# Reading an antibody interface with a bacterial DUF3024 protein

Target, a bacterial DUF3024 domain-containing protein: MPAEIAPMTDTERWVVRQAVNERYGREVEIQDVETEIRLHIDDRELTLCPGFYWTDERGCHFVLSKTGDTRYRCMFFWRIRDRFATGREEYDDIGDCVTTLLKMQADEEARRLTGEDASGNA

Starting antibody Fv: VH: DVQLVESGGGLVQPGGSRKLSCAASGFTLRYRGMHWVRQAPEKGLEWVAYINKDGSTIYYADTVKGRFTISRDNPKNTLFLQMTSLRSEDTAMYYCARFKHFSESGPSALDVWGAGTTVTVSS VL: DIQLTQSPASLAVSLGQRVTISCRASESDPKGLEDFLQWYQQKPGQPPKLLIYAADILQSGVPARFSGSGSGTDFSLNIHPVEEDDIAMYFCQQLGVYRTTFGGGTKLEIK

The site spans the target's strand from Q31 to I37, its neighboring strands, and nearby loops, including W78 to R83. All structures and binding changes here are computed, not measured.

Antibody residues are marked HC (heavy chain) or LC (light chain) and numbered sequentially along each chain; unmarked residues belong to the target. Each variant is made from the reference, the best design so far, and replaces it only if predicted to bind better.

## The first LC loop and third HC loop

Problem: LC G32 only grazes H61. Does G to N at LC position 32 help or hurt predicted binding?

Solution: Neither. LC N32 hydrogen-bonds to the backbones of G59 and W78 and rests against G59, while LC K31 gains contact with E57. These additions bring no clear benefit, so the reference stays.

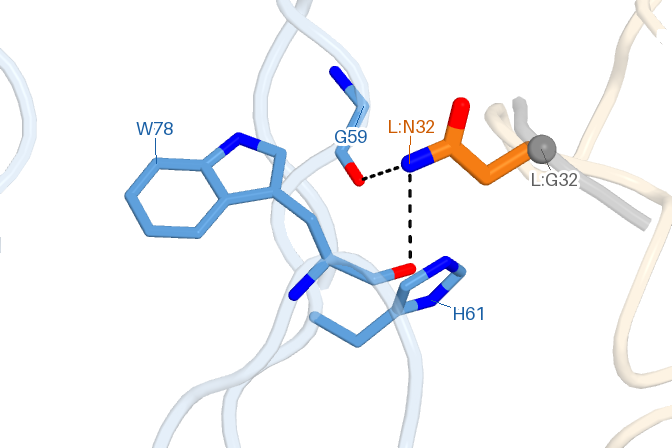
G to N at LC position 32 near G59, H61 and W78, with the old side chain gray, the new one orange and target residues blue. Only one of the repeated predictions is pictured each time, with dashes for its possible hydrogen bonds; a bond that most other predictions lack is treated as absent in the text.

Problem: HC F99 has no consistent target contact. Up, down or flat: predicted binding after F to E at HC position 99?

Solution: Sharply down. The variant cannot be placed reliably on the target. Contacts do not explain this, but the ring may support the third HC loop in a way a charged side chain cannot.

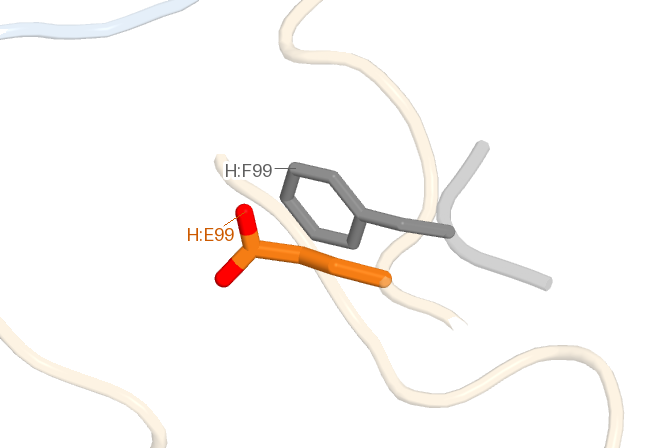
F to E at HC position 99, with no target residue close enough to draw.

Problem: HC E104 lies against I37 and hydrogen-bonds to the R38 backbone, while its own backbone bonds to R83. What does E to L at HC position 104 do to predicted affinity?

Solution: Reduces it, leaving the binding arrangement uncertain. Leucine's side chain cannot hydrogen-bond and probably suits this arginine-rich corner less well than an acid.

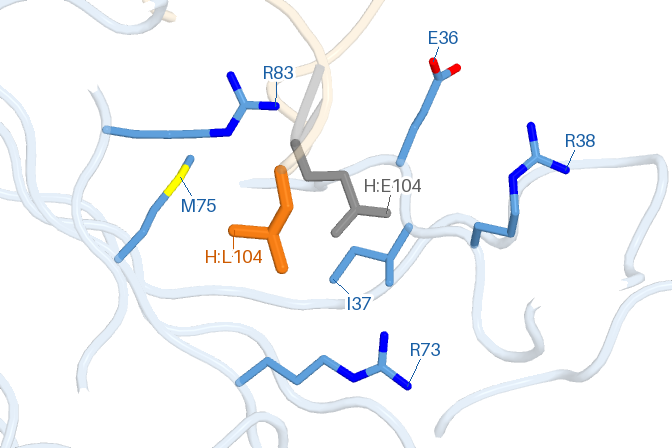
E to L at HC position 104, near I37, R38, R73 and R83.

Problem: HC S103 sits against E36, and LC G32 grazes H61. Keep or toss S to E at HC position 103 with G to N at LC position 32?

Solution: Toss; predicted binding worsens, and no dependable pose emerges. The LC mutation is neutral alone, so suspicion falls on placing an acid beside E36.

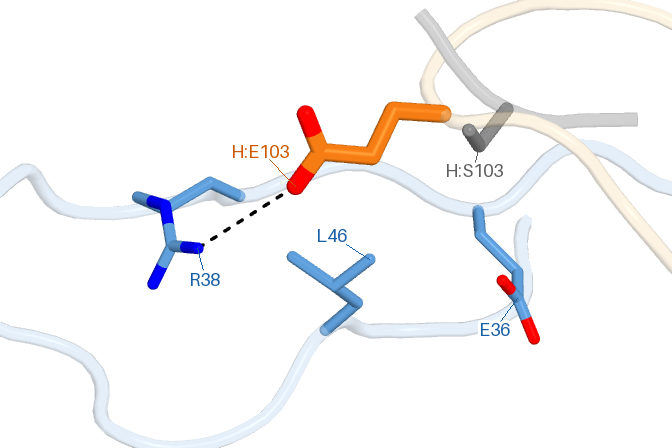
S to E at HC position 103, near E36, R38 and L46.

## Along the strand from Q31 to E36

Problem: LC V97 nestles against V33 and Y53. Compared with the reference, does V to S at LC position 97 improve predicted binding?

Solution: No, it declines. LC S97 hydrogen-bonds to Q31 but gives up the nonpolar contacts, and HC H101 loses contact with E36. The new bond apparently cannot repay the loss of hydrophobic packing.

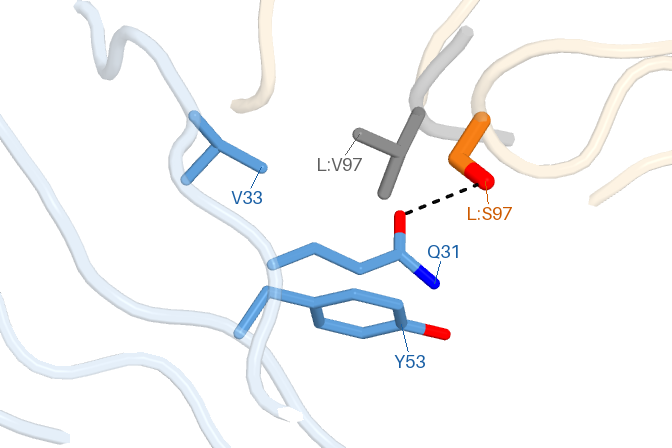
V to S at LC position 97, near Q31, V33 and Y53.

Problem: HC F102 touches I80 and shares a backbone-to-backbone hydrogen bond with E36; LC F36 rests on H61. Would F to E at HC position 102 with F to Y at LC position 36 be worth keeping?

Solution: No, predicted binding declines steeply, and the pose becomes unreliable. Replacing a hydrophobic ring with an acid near E36 is a plausible cause, although neither mutation is tested alone.

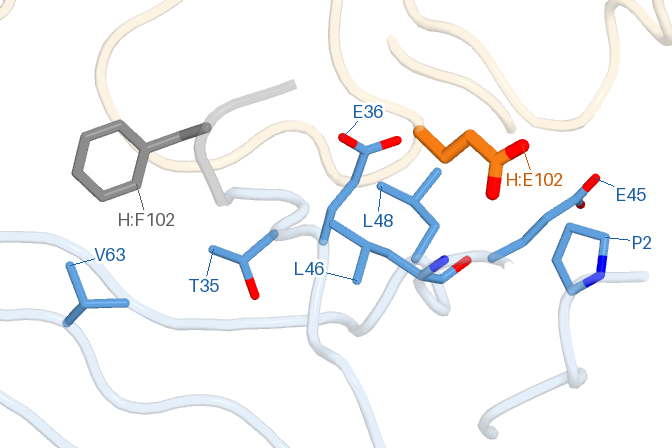
F to E at HC position 102, overlaid on the reference pose near T35, E36, L46 and V63.

Problem: HC R32 brushes E36 and L48, and HC S103 sits against E36. Say whether R to T at HC position 32 with S to D at HC position 103 helps or hurts predicted binding.

Solution: It hurts. HC T32 makes no lasting contact, and HC D103 puts a negative charge close to E36. Removing a base and adding an acid could both be costly here.

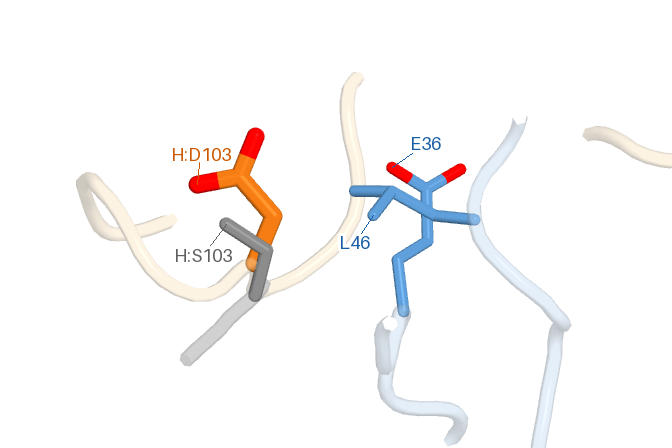
S to D at HC position 103, near E36 and L46.

## The HC loops and the R79 flank

Problem: HC Y31 rests on P2, while HC T57 has no regular target contact. Up, down or flat: predicted binding after Y to K at HC position 31 with T to Q at HC position 57?

Solution: Up, and this variant becomes the reference. HC K31 forms a salt bridge with E45, HC Q57 hydrogen-bonds to the D32 backbone, and HC N52 gains a bond to E34. These seem to outweigh lost packing of HC H101 on E34 and HC S103 on E36, though the credit cannot be divided between the mutations.

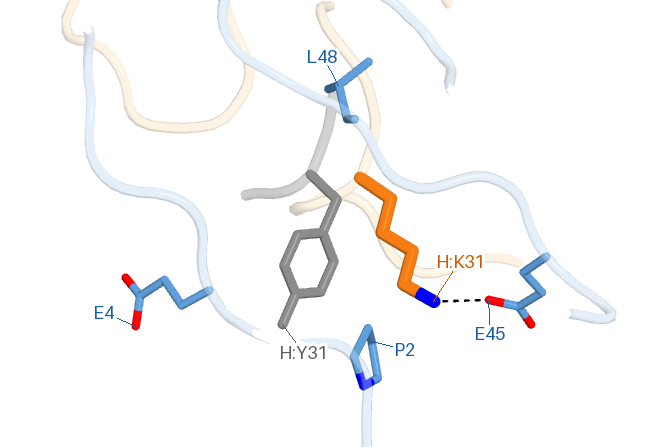
Y to K at HC position 31, near P2, E4, E45 and L48.

Problem: LC P30 skims D56 and G59, and LC E34 leans on R79. What does P to W at LC position 30 with E to I at LC position 34 do to predicted affinity?

Solution: Leaves it about the same, so neither is kept. LC W30 finds no steady partner, while LC I34 still leans on R79, suggesting that this contact does not need a charge. Contacts gained between HC H101 and E34 and between LC K31 and E57 bring no net advantage.

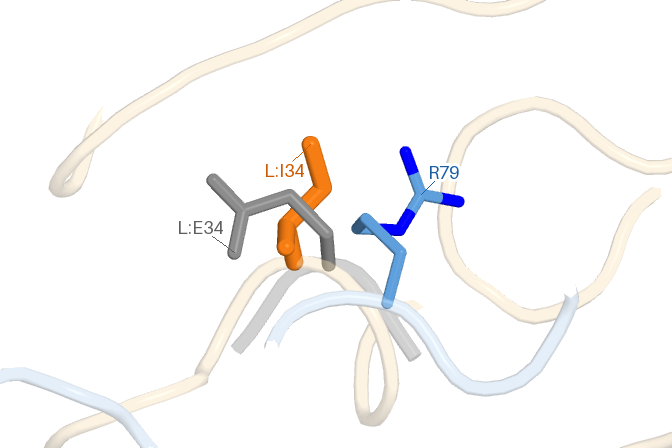
E to I at LC position 34, beside R79.

Problem: HC S103 now only brushes E36, L46 and I80. Keep or toss S to E at HC position 103 on its own?

Solution: Toss; predicted binding worsens. HC E103 presses against E36, bringing like charges together. Repulsion would fit this result and both earlier variants with an acid here.

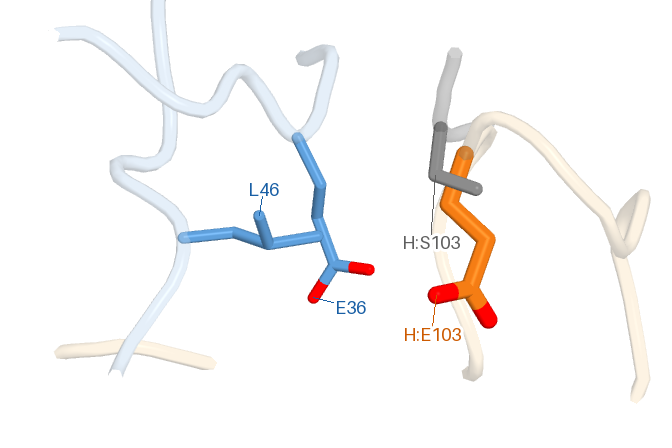
S to E at HC position 103, near E36 and L46.

Problem: HC K53 lies against E34 and L48 and hydrogen-bonds to the L48 backbone; the backbone of LC A54 bonds to R79. Does K to Y at HC position 53 with A to S at LC position 54 improve predicted binding over the reference?

Solution: Yes, and both mutations carry forward. HC Y53 keeps the packing without the hydrogen bond, while LC S54 only grazes R79 and R81. HC F102 gains contact with I80, and HC D54 no longer crowds the like-charged E34, though HC Q57 loses its bond to D32. Better packing and less repulsion may explain the gain, but neither mutation is isolated.

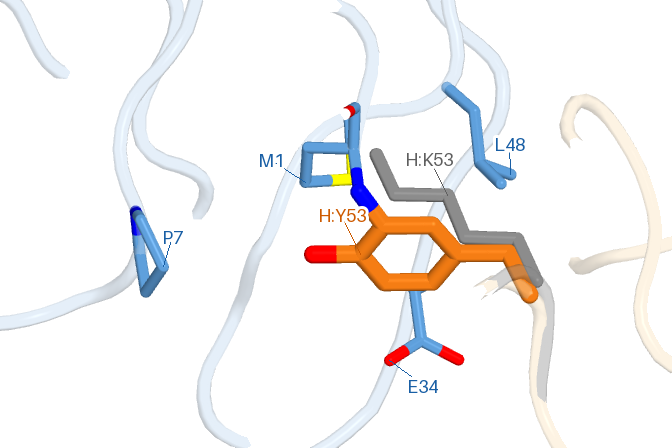
K to Y at HC position 53, near M1, P7, E34 and L48.

## Around Q31, E4 and H61

Problem: LC Y98 now makes only glancing contact with Q31. Would Y to H at LC position 98 be worth keeping?

Solution: Yes, predicted binding improves, making this the new reference. LC H98 hydrogen-bonds to Q31 and the D32 backbone. The shorter ring probably places its polar atoms better against this strand.

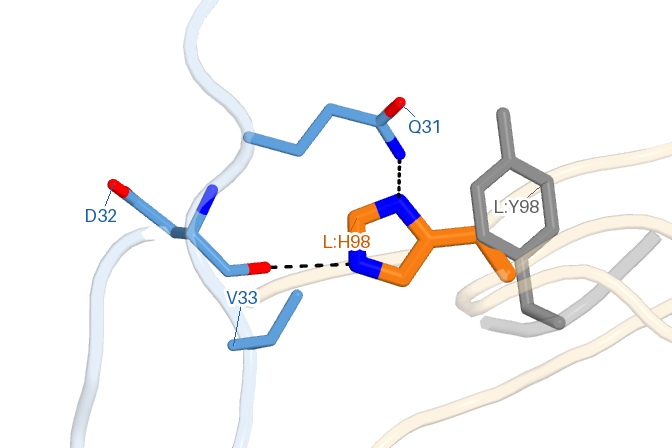
Y to H at LC position 98, near Q31, D32 and V33.

Problem: HC R30 touches M1 and forms a salt bridge with E4; the backbone of LC G32 now bonds to H61. Does R to S at HC position 30 with G to N at LC position 32 help or hurt predicted binding?

Solution: It hurts badly. LC N32 keeps the H61 bond and adds contacts with G59, and LC H98 packs against Q31. However, HC S30 has no steady partner, the bridge from HC K31 to E45 disappears, and HC N52 stops packing on E34. Since the LC mutation alone is neutral in an earlier reference, losing the arginine is the likelier cause.

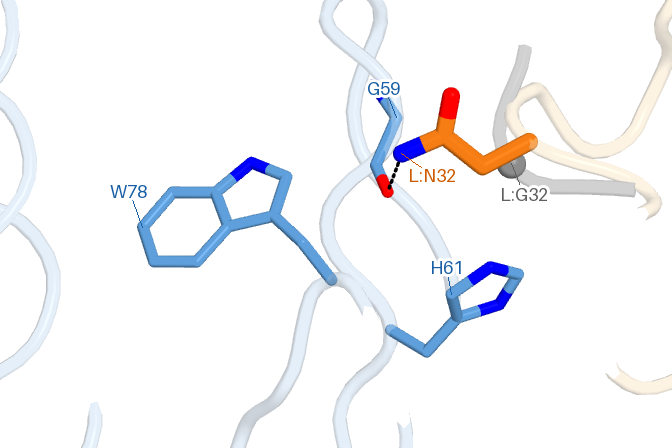
G to N at LC position 32, near G59, H61 and W78.

## The third HC loop at E36 and L48

Problem: HC H101 fits against E36 and L48. Up, down or flat: predicted binding after H to K at HC position 101?

Solution: Far down, with no trustworthy pose. Although lysine complements the nearby acids in charge, the compact ring may provide a fit that a flexible chain cannot.

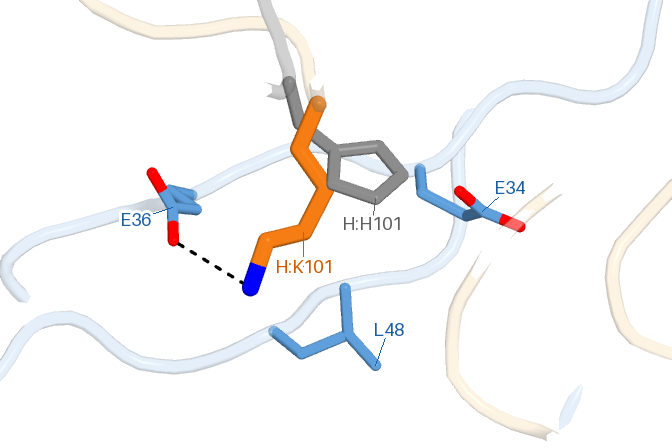
H to K at HC position 101, near E34, E36 and L48.

Problem: HC R30 contacts M1 and E4, and HC H101 contacts E36 and L48. What does R to S at HC position 30 with H to R at HC position 101 do to predicted affinity?

Solution: Reduces it greatly, and the pose is uncertain. Losing the E4 bridge, losing the ring, or both could be responsible.

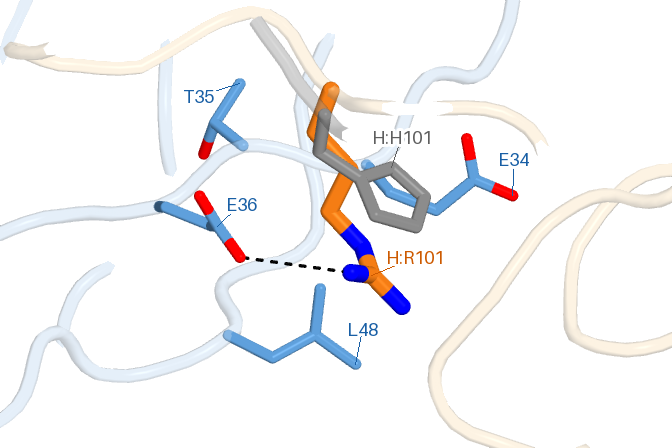
H to R at HC position 101, near E34, T35, E36 and L48.

Problem: HC F99 still has no steady target contact, and HC S103 again sits against E36. Keep or toss F to E at HC position 99 with S to E at HC position 103?

Solution: Toss; predicted binding worsens dramatically, without a reliable pose. Each mutation is unfavorable alone in an earlier reference, and the same problems probably persist.

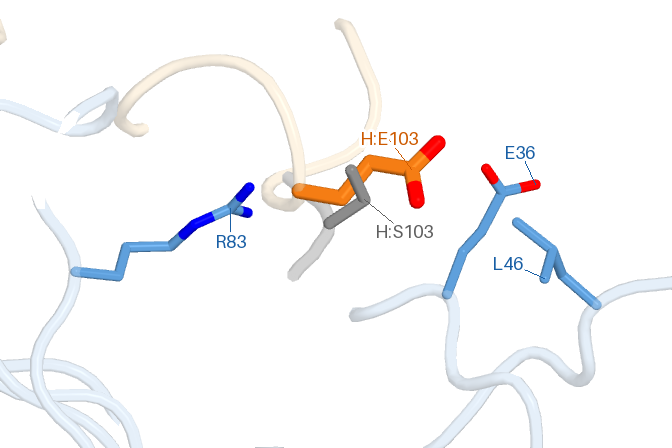
S to E at HC position 103, near E36, L46 and R83.

Problem: HC H101 rests on E36 and L48, while LC L95 has no consistent target contact. Does H to K at HC position 101 with L to F at LC position 95 improve predicted binding over the reference?

Solution: No, it declines severely, and the variant cannot be placed with confidence. The lysine alone causes a large drop, so this says little about LC F95 beyond its offering no rescue.

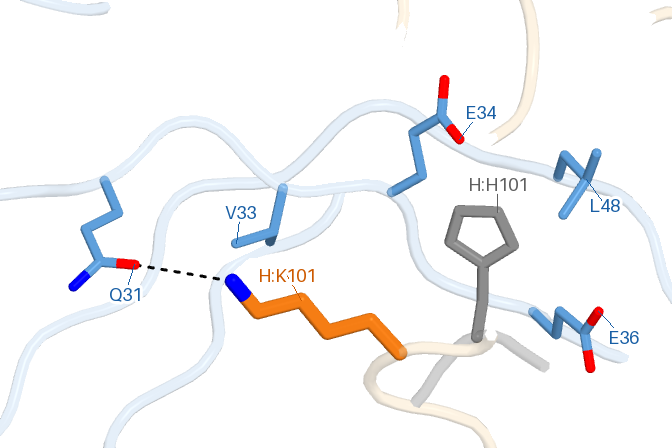
H to K at HC position 101, near V33, E34, E36 and L48.

## The whole interface

The best design: VH: DVQLVESGGGLVQPGGSRKLSCAASGFTLRKRGMHWVRQAPEKGLEWVAYINYDGSQIYYADTVKGRFTISRDNPKNTLFLQMTSLRSEDTAMYYCARFKHFSESGPSALDVWGAGTTVTVSS VL: DIQLTQSPASLAVSLGQRVTISCRASESDPKGLEDFLQWYQQKPGQPPKLLIYSADILQSGVPARFSGSGSGTDFSLNIHPVEEDDIAMYFCQQLGVHRTTFGGGTKLEIK

It carries Y to K at HC position 31, K to Y at HC position 53, T to Q at HC position 57, A to S at LC position 54, and Y to H at LC position 98. Its modelled interface is confident, and its predicted binding is far better than the starting design's.

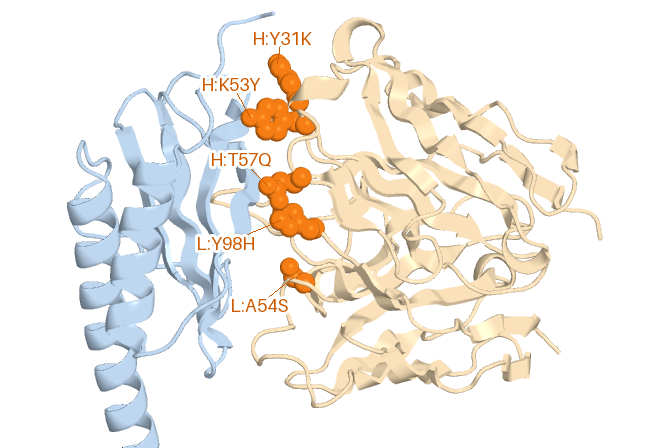
The final complex, with the target pale blue, the antibody pale orange and the mutated side chains as orange spheres.

The predictions favor a binder that matches the target's charges patch by patch. HC R30, HC K31 and HC R32 pair with E4, E45 and E36. On the basic side, HC E104 pairs with R73, LC D35 with R79, and LC D56 with R79 and R81, although those two LC acids are untested by mutation.

Between these patches, the predictions favor rings and nonpolar groups: HC H101 and HC Y53 on L48, HC F102 on V63, F77 and I80, and LC V97 on V33 and Y53. LC H98 supplies hydrogen bonds to Q31 and D32, and HC S103 offers a small, uncharged neighbor for E36.

They argue against acids at HC positions 99 and 103 and probably 102, long basic chains at HC position 101, leucine at HC position 104, serine at LC position 97, and probably any loss of HC R30. Extra contacts from the first LC loop bring no predicted gain in these variants.